Student: What stands out on this target's surface is an exposed methionine at the start of a helix, with an arginine right beside it. The target is a rhodanese-like domain-containing protein from Bacteroidota, and the binder is a nanobody. The sequences I'm starting from are these.
Target: MSILKKLFGVKVTDYNQLIKNGAIIIDVRTSGEYNSGHISGSTNVPLDKIKSKIKKIENLKKPVIFCCASGMRSGQATSIAKSRGVDAYNGGDWSGLKRKINN
Starting binder: EVQLQESGGGLVQAGGSLRLSCAASGRTSDIYAQGWFRQAPGKEREFVAEIAHDDSITYYADSVKGRFTISRDNAKNTVYLQMNSLKPEDTAVYYCAAILRDKTRPTYWGQGTQVTVSS

Co-folded model of the target and the binder:
Amino acid sequence: MSILKKLFGVKVTDYNQLIKNGAIIIDVRTSGEYNSGHISGSTNVPLDKIKSKIKKIENLKKPVIFCCASGMRSGQATSIAKSRGVDAYNGGDWSGLKRKINN
Amino acid sequence: EVQLQESGGGLVQAGGSLRLSCAASGRTSDIYAQGWFRQAPGKEREFVAEIAHDDSITYYADSVKGRFTISRDNAKNTVYLQMNSLKPEDTAVYYCAAILRDKTRPTYWGQGTQVTVSS
């Protein structure tokens, strides 16, 4: 499937390669949601705090994978980060992302 | 494509209640989750609540927990936000949002509905 998607111009994000290249995972759910279960090694920055933390995120100079419960909040975080020049990716729901990276 | 139409905004006194509706049309079977965001004058758009379509699990911003309830009527393709114990700081334009199962598609937004809570 991945080779066919590349042949037809469909973008396929390789989260494992991003992590190898130093990407960090930021979970933008509330702290209560994060504490109930999350990807090991991810950092919690609730969506409403993303703009106040964006300069710190920029200064990491690393790719950033955002995740949340469904992809909705992480889509917003990705858009905010991209507007500041961050190499940002919407990782979607955190449990689906966890399965893709299989750590 | 998905289109979202909000309704139910208005002026209400502090302590009062409103119910917002968000009717979805188009490729509604492809929706993974629907939710609500709000934006007050001079502030950033903030998350309020969301409901997942498959299991109806709900999530809430801390500022609205216990006061707001999101629910879904599958037959009408409509999501509701019941807002109780309203405070002046709840004054904002409320936007309905939807995200599809195909994550390469953008978030879809409604036009917004104004909620004004007077003291």
């Amino acid at each position: 499937m991945s080779i066919l998607k590349k042949l037809f111009g469909v973008k396929v994000t390789d989260y494992n390669q991003l992590i190898k290249n130093g990407a960090i995972i930021i979970d933008v759910r509330t702290s209560g949601e994060y504490n109930s279960g999350h990807i090991s090694g991810s950092t919690n920055v609730p969506l409403d705090k993303i703009k106040s933390k964006i300069k710190k995120i920029e200064n990491l100079k690393k790719p950033v994978i955002f995740c949340c419960a469904s992809g909705m909040r992480s889509g917003q975080a990705t858009s905010i980060a991209k507007s500041r020049g961050v190499d940002a990716y919407n990782g979607g729901d955190w449990s689906g992302l966890k399965r893709k990276i299989n750590n | 494509e998905v289109q979202l139409q909000e309704s139910g905004g208005g002026l209400v006194q502090a302590g009062g209640s409103l119910r917002l509706s968000c009717a979805a049309s188009g490729r509604t079977s492809d929706i993974y989750a629907q939710g609500w965001f709000r934006q007050a004058p001079g502030k950033e758009r903030e998350f309020v609540a969301e409901i997942a379509h498959d299991d109806s699990i709900t999530y809430y911003a801390d500022s609205v927990k216990g006061r707001f309830t999101i629910s879904r009527d599958n037959a009408k393709n409509t999501v509701y936000l019941q807002m109780n114990s309203l405070k002046p700081e709840d004054t904002a334009v409320y936007y309905c949002a939807a995200i599809l199962r195909d994550k390469t598609r953008p978030t879809y937004w409604g036009q917004g509905t104004q909620v004004t809570v007077s003291s």
How does the nanobody meet that methionine?

Tutor: Numbering runs straight along each chain, so the methionine is the target's Met72 and its neighbour is Arg73. In the starting model, the binder's Phe37, Ala97 and Ile99 all rest against Met72. The binder's Glu50 forms a salt bridge with Arg73 and a hydrogen bond to the target's Ser70. Keep in mind that the structures and the binding outcomes are all computed, not measured, and may be mistaken.

Student: Then take the binder's Tyr59, in CDR2, which lies against the target's Glu33 and Ala69. With the mutation Tyr59 to Trp, is the binder predicted to become less sticky toward the target?

Tutor: No, about equally sticky by prediction, so the starting design stays the current lead. Trp59 keeps the contact with Ala69 but gives up the one with Glu33, while the binder's Glu50 gains contact with Met72. One large aromatic replaces another, which probably explains why so little changes.

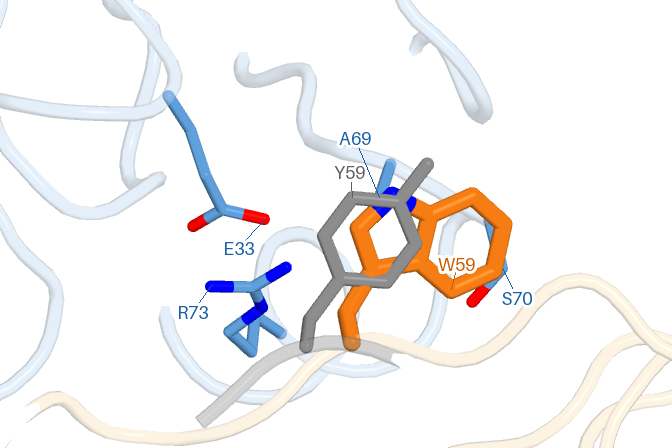
Tyr59 to Trp in close-up, with the old side chain in gray, the new one in orange, and the target's Glu33, Ala69, Ser70 and Arg73 in blue. Each close-up shows one of several predicted models, with close polar atoms joined by dashes; the discussion ignores those that don't recur across predictions.

Student: The binder's Tyr32, in CDR1, sits against the target's Ser70. Does the mutation Tyr32 to Ile weaken or strengthen the predicted association?

Tutor: It weakens it, according to the prediction, and the lead is unchanged. Ile32 has only a marginal contact with Ser70. A purely greasy side chain is likely a poorer partner for that polar residue than tyrosine, which has a hydroxyl as well as a ring.

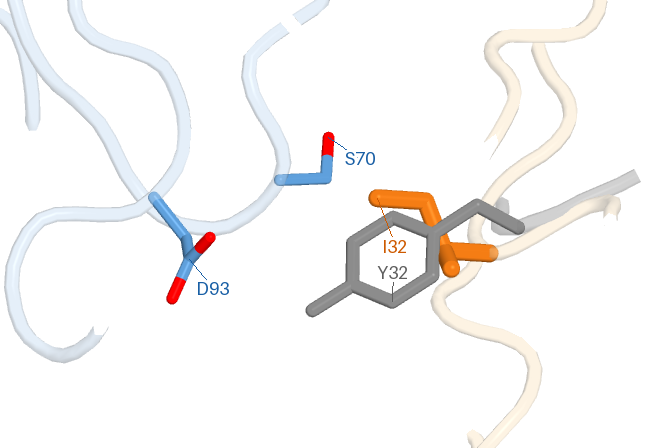
Tyr32 to Ile in close-up, with the target's Ser70 and Asp93.

Student: The binder's Ile99, in CDR3, covers the target's Gly71 and Met72. Help me understand what Ile99 to Gly does to how well the binder recognises the target.

Tutor: Recognition is predicted to suffer, so this candidate is dropped. Gly99 just grazes Met72, and the binder's Phe37 loses its contact with the target's Gln76, although Glu50 picks up Met72. Glycine has no side chain to offer, so the likely cost is the greasy cover over Met72.

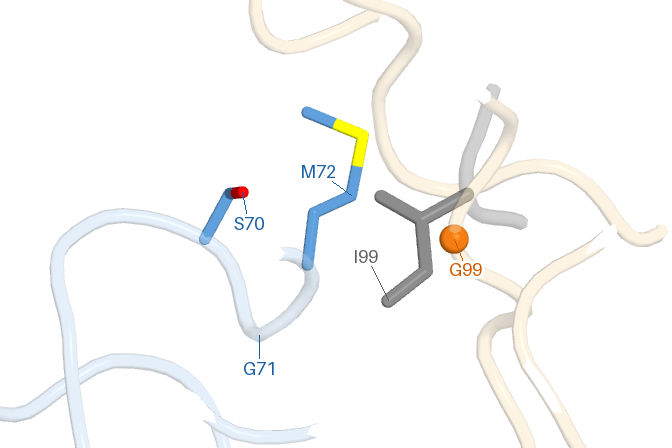
Ile99 to Gly in close-up, with the target's Ser70, Gly71 and Met72.

Student: Further along CDR3, the binder's Lys103 hydrogen-bonds to the backbone of the target's Ser70. Is the Lys103 to Gly candidate predicted to bind more tightly than the current lead?

Tutor: No, less tightly, on the prediction, and the lead stands. Gly103 has no lasting contact with the target. Removing the side chain removes everything this position contributed, which is the probable reason.

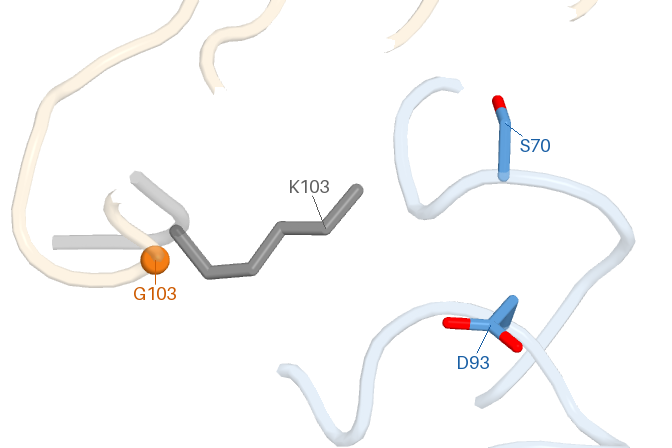
Lys103 to Gly in close-up, with the target's Ser70 and Asp93.

Student: Now a position with hardly any contact: the binder's Gly35, in CDR1, only brushes Met72. How does Gly35 to Leu compare with the current lead in predicted affinity?

Tutor: It falls far short of the lead. The model doesn't settle on a trustworthy binding arrangement, so there are no new contacts to interpret. A plausible reason is size: leucine brings bulk to a spot where glycine had none.

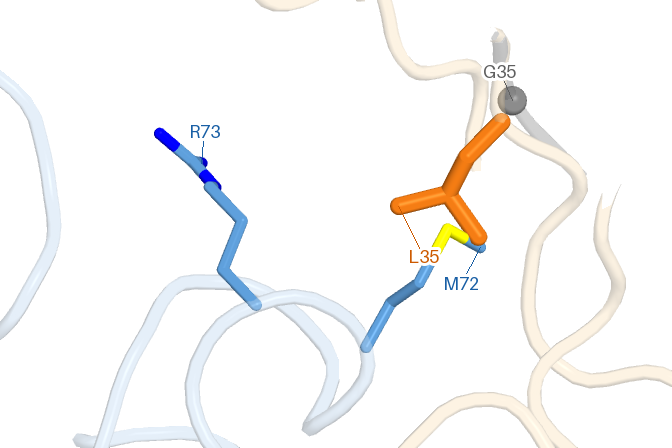
Gly35 to Leu in close-up, the variant laid onto the earlier design's pose, with the target's Met72 and Arg73.

Student: Perhaps a more flexible side chain would do there. Gly35 still just brushes Met72 in the lead, so how is predicted binding affected by Gly35 to Met?

Tutor: Very negatively, and the lead remains as it was. Again the predicted complex is too uncertain to read contacts from. Methionine is unbranched, unlike leucine, yet it fares no better, which fits the inference that bulk itself is the trouble.

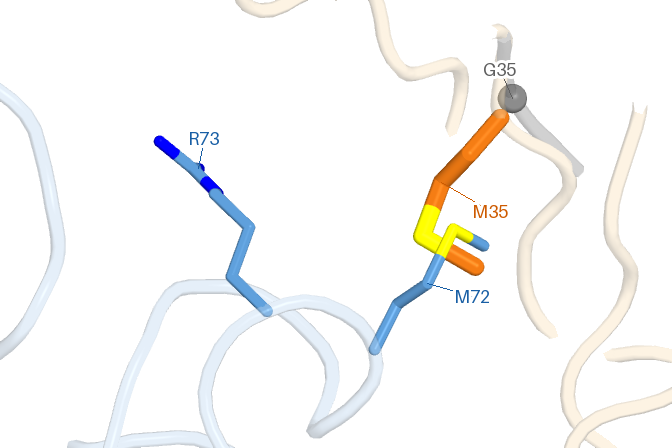
Gly35 to Met in close-up, the variant laid onto the earlier design's pose, with the target's Met72 and Arg73.

Student: The binder's Ala33, also in CDR1, has slight contact with Ser70 and Met72. With Ala33 to Arg, does the binder become less sticky in the predictions?

Tutor: Yes, much less sticky, and the mutation isn't kept. No reliable placement on the target emerges, so the contacts can't say why. Arginine is long and charged where alanine is small and neutral, and either difference could be to blame.

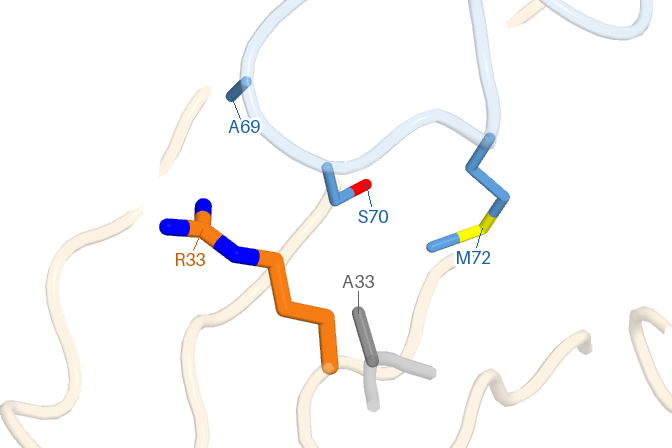
Ala33 to Arg in close-up, with the target's Ala69, Ser70 and Met72.

Student: Back to the binder's Lys103 and its hydrogen bond to the Ser70 backbone. Does Lys103 to Phe weaken or strengthen the predicted association?

Tutor: It strengthens it greatly, and this candidate becomes the current lead. Phe103 settles against the target's Asn90, Gly91 and Gly92. The binder's Tyr32 now hydrogen-bonds to the target's Asp93, though it leaves Ser70, and Tyr59 leaves Glu33. A broad aromatic ring probably suits this glycine-containing loop, more than making up for the lysine's lost hydrogen bond.

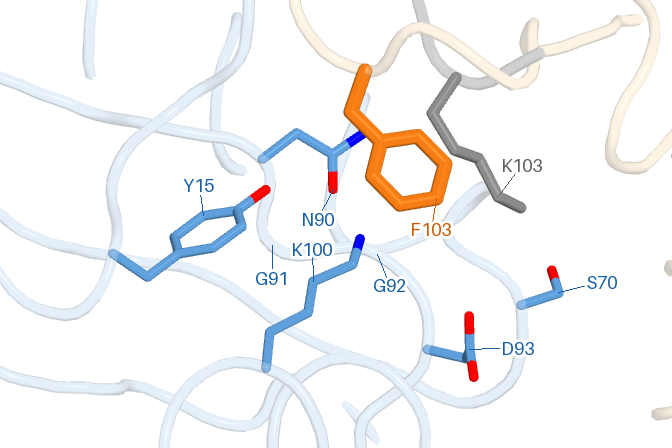
Lys103 to Phe in close-up, with the target's Tyr15, Ser70, Asn90, Gly91, Gly92, Asp93 and Lys100.

Student: With Phe103 in place, the binder's Ala97, in CDR3, has only a light touch on Met72. What does Ala97 to Trp do to predicted recognition of the target?

Tutor: Recognition suffers badly in the prediction, so the Phe103 design stays in front. The model gives no dependable pose for Trp97. The likeliest problem is size, since tryptophan is far larger than the alanine it replaces.

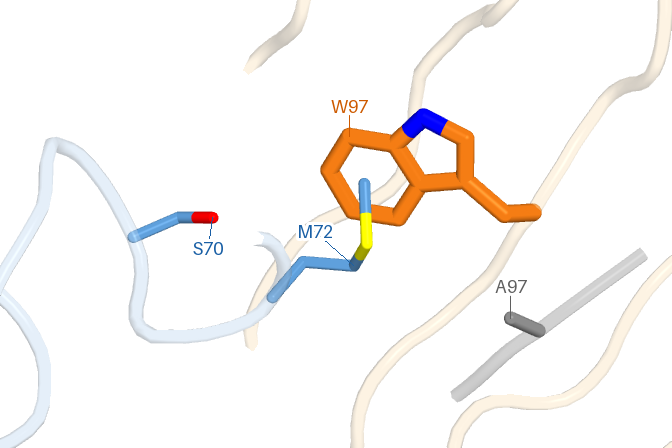
Ala97 to Trp in close-up, with the target's Ser70 and Met72.

Student: Its neighbour in the binder, Ala98, also grazes Met72. Is Ala98 to Glu predicted to bind more tightly than the current lead?

Tutor: No, far less tightly, and the lead holds. Glu98 still only grazes Met72. The binder's Tyr32, Ala33 and Glu50 all gain contact with Ser70, while Phe103 loses Asn90. Those shifts don't account for so large a drop; a negative charge placed near greasy Met72 may be part of it.

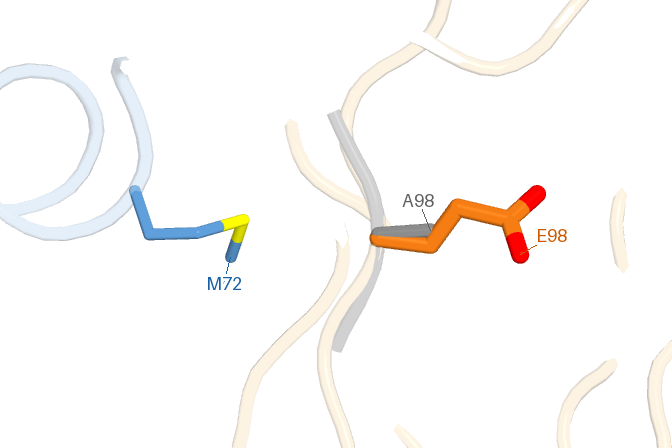
Ala98 to Glu in close-up, with the target's Met72.

Student: In this lead, the binder's Tyr32 both hydrogen-bonds to and lies against Asp93. How does Tyr32 to Ser compare with the lead in predicted affinity?

Tutor: It matches the lead closely, so nothing is carried forward. Ser32 loses Asp93 and has just a faint contact with Ser70, while the binder's Ala97 gains a firmer one with Met72. Serine is small but polar, which may be why it is tolerated here. The isoleucine was tried before Phe103 arrived, so the two results aren't a strict comparison.

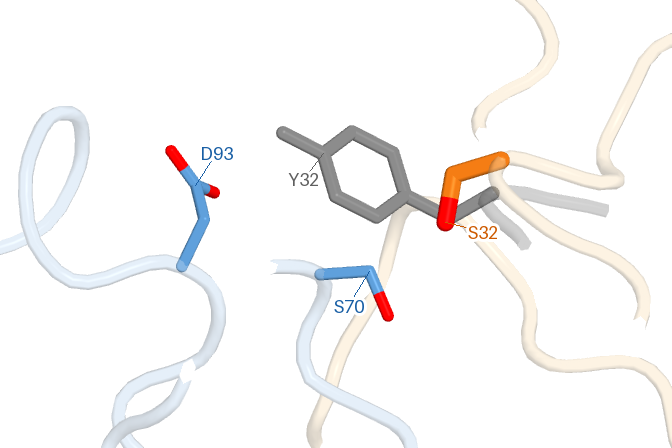
Tyr32 to Ser in close-up, with the target's Ser70 and Asp93.

Student: The binder's Gln34, in CDR1, is another residue at the edge of Met72, with little contact. How is predicted binding affected by Gln34 to Met?

Tutor: Positively, and the candidate with both Phe103 and Met34 is the new lead. Met34 itself touches Met72 no more than the glutamine did. The gains are elsewhere: Tyr32 reaches Ser70 and Ala97 presses on Met72. Swapping a polar side chain for a greasy one near Met72 probably helps, though the direct contacts don't prove it.

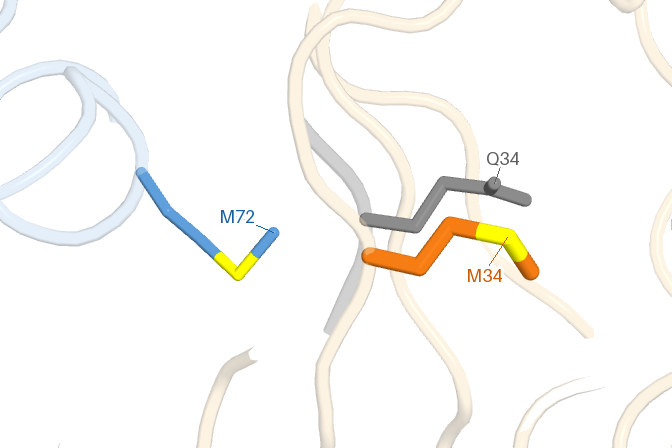
Gln34 to Met in close-up, with the target's Met72.

Student: The binder's Ile99 still covers Gly71 and Met72. If it becomes leucine, Ile99 to Leu, is the binder predicted to be less sticky?

Tutor: Yes, less sticky, so isoleucine stays. Leu99 keeps both contacts, but Tyr32 loses Ser70. Leucine is just as greasy and the same size, so the difference may lie in its shape; the contacts offer no firm explanation.

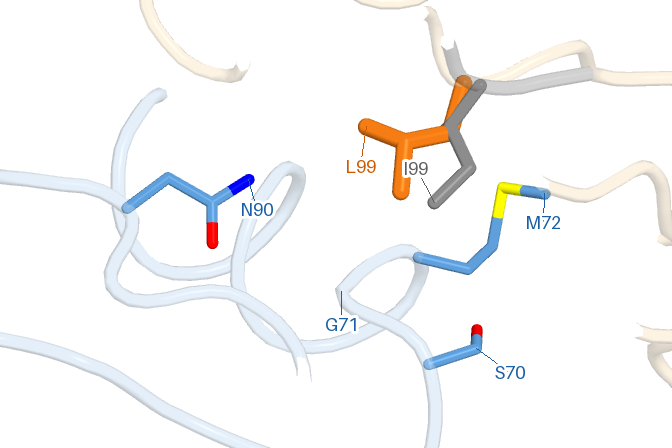
Ile99 to Leu in close-up, with the target's Ser70, Gly71, Met72 and Asn90.

Student: And a charged side chain at that position, where isoleucine covers Gly71 and Met72? Does Ile99 to Lys weaken or strengthen the predicted association?

Tutor: It weakens it, and the lead is unchanged. Lys99 also keeps Gly71 and Met72, and Tyr59 regains Glu33. Against that, Tyr32 loses its hydrogen bond to Asp93, and Glu50 loses contact with Met72. Lysine's charge is probably a poor match for greasy Met72.

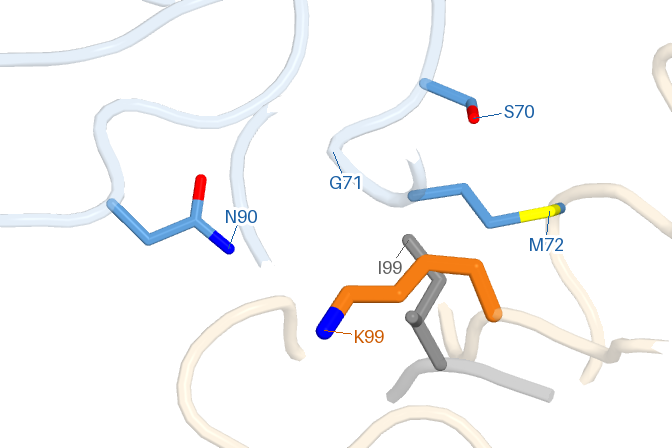
Ile99 to Lys in close-up, with the target's Ser70, Gly71, Met72 and Asn90.

Student: The binder's Tyr59 now lies against Ala69 alone. What would Tyr59 to Ser do to predicted recognition?

Tutor: Recognition improves in the prediction, and Ser59 joins Phe103 and Met34 in the new lead. Ser59 hydrogen-bonds to the target's Glu33 and Arg73, and the binder's Thr107 gains a hydrogen bond to Gln76. A small polar side chain likely suits that charged pair better than a large ring does.

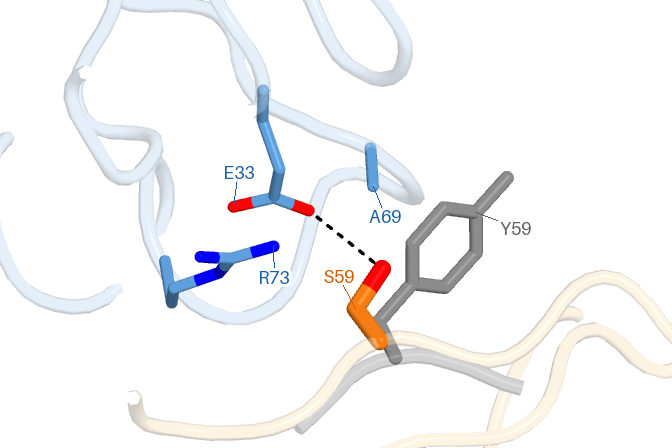
Tyr59 to Ser in close-up, with the target's Glu33, Ala69 and Arg73.

Student: The binder's Ala33 still makes only slight contact with Ser70 and Met72. Is Ala33 to Pro predicted to bind more tightly than the current lead?

Tutor: No, less tightly, and alanine is retained. Pro33 actually sits more firmly against Ser70, Gly71 and Met72, and Glu50 gains contact with Ser70. But Tyr32 loses both Ser70 and Asp93, and Ile99 loses Gly71. Proline is bulkier and more rigid than alanine, so it may be disturbing its neighbours.

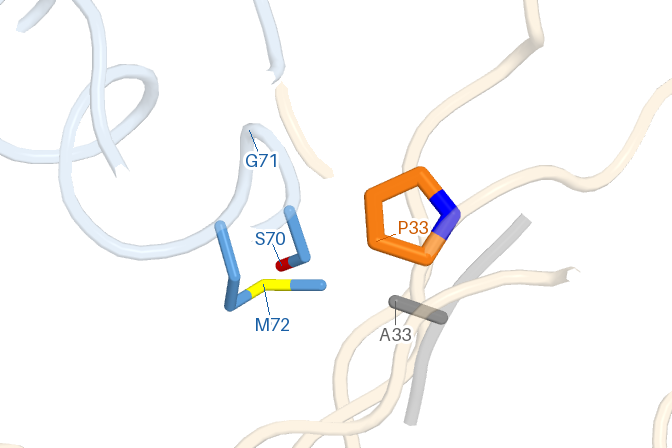
Ala33 to Pro in close-up, with the target's Ser70, Gly71 and Met72.

Student: The binder's Glu50, in CDR2, has a salt bridge with Arg73, a hydrogen bond to Ser70 and contact with Met72. How does Glu50 to Thr compare with the lead in predicted affinity?

Tutor: It falls far short, so glutamate stays. The binder takes up a different pose, in which Thr50 contacts Met72 and Gln76 and hydrogen-bonds to Gln76. Threonine has no charge to pair with Arg73, and losing that salt bridge is the likely reason.

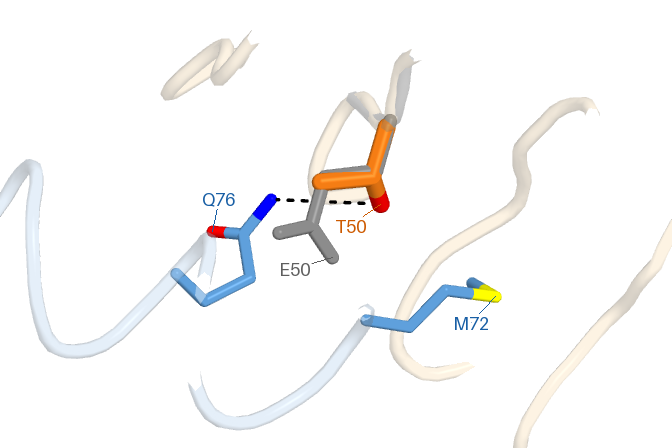
Glu50 to Thr in close-up, the old binder laid onto the new pose, with the target's Met72 and Gln76.

Student: The binder's Thr107, late in CDR3, hydrogen-bonds to Gln76. How is predicted binding affected by Thr107 to Tyr?

Tutor: Negatively, and the lead keeps its threonine. Yet Tyr107 gains contact with Met72, Gly75 and Gln76, and hydrogen-bonds to the backbone of Gly71, Met72, Gly75 and Gln76. Tyr32 loses Ser70, which hardly seems enough to outweigh that. The contacts leave this result unexplained.

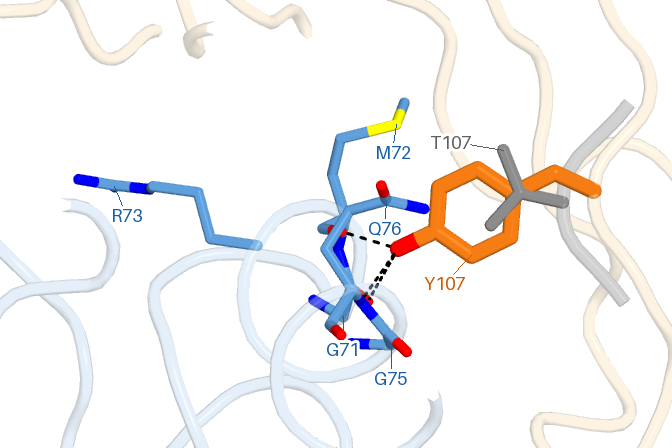
Thr107 to Tyr in close-up, with the target's Gly71, Met72, Arg73, Gly75 and Gln76.

Student: So which design comes out best overall?

Tutor: The one carrying Lys103 to Phe, Gln34 to Met and Tyr59 to Ser, predicted to bind far better than the start.
Best design: EVQLQESGGGLVQAGGSLRLSCAASGRTSDIYAMGWFRQAPGKEREFVAEIAHDDSITSYADSVKGRFTISRDNAKNTVYLQMNSLKPEDTAVYYCAAILRDFTRPTYWGQGTQVTVSS

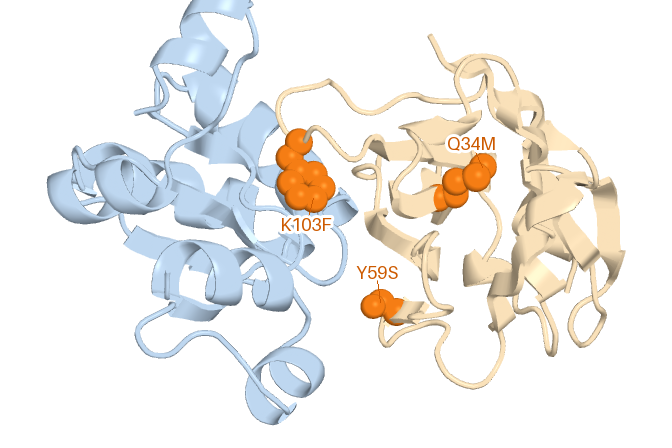
The whole final complex, target in pale blue and binder in pale orange, with the side chains that differ from the start shown as orange spheres.

Student: What does this target want from a binder, then?

Tutor: The predictions favor a greasy centre, a charge beside it and an aromatic at the edge. For the centre, keep isoleucine at binder position 99 over the target's Gly71 and Met72; glycine, leucine and lysine all lose there. Beside it, keep Glu50 for Arg73, since the one replacement tried, threonine, is far worse. At the edge, put phenylalanine at 103 against Asn90, Gly91 and Gly92; lysine is much weaker and glycine weaker still.

Around these, the predictions favor methionine over glutamine at 34, and a small polar serine at 59, near Glu33 and Arg73, over tyrosine. Position 32 is less certain: tyrosine serves well beside Ser70 and Asp93, serine does about as well in one background, and isoleucine loses in another.

Avoid bulk at Gly35 and Ala97, and leave Ala33 alone, as both arginine and proline hurt. Avoid a negative charge at Ala98. And don't judge a mutation by its new contacts alone: Tyr107 and Pro33 both gain them, and both are predicted to bind less well.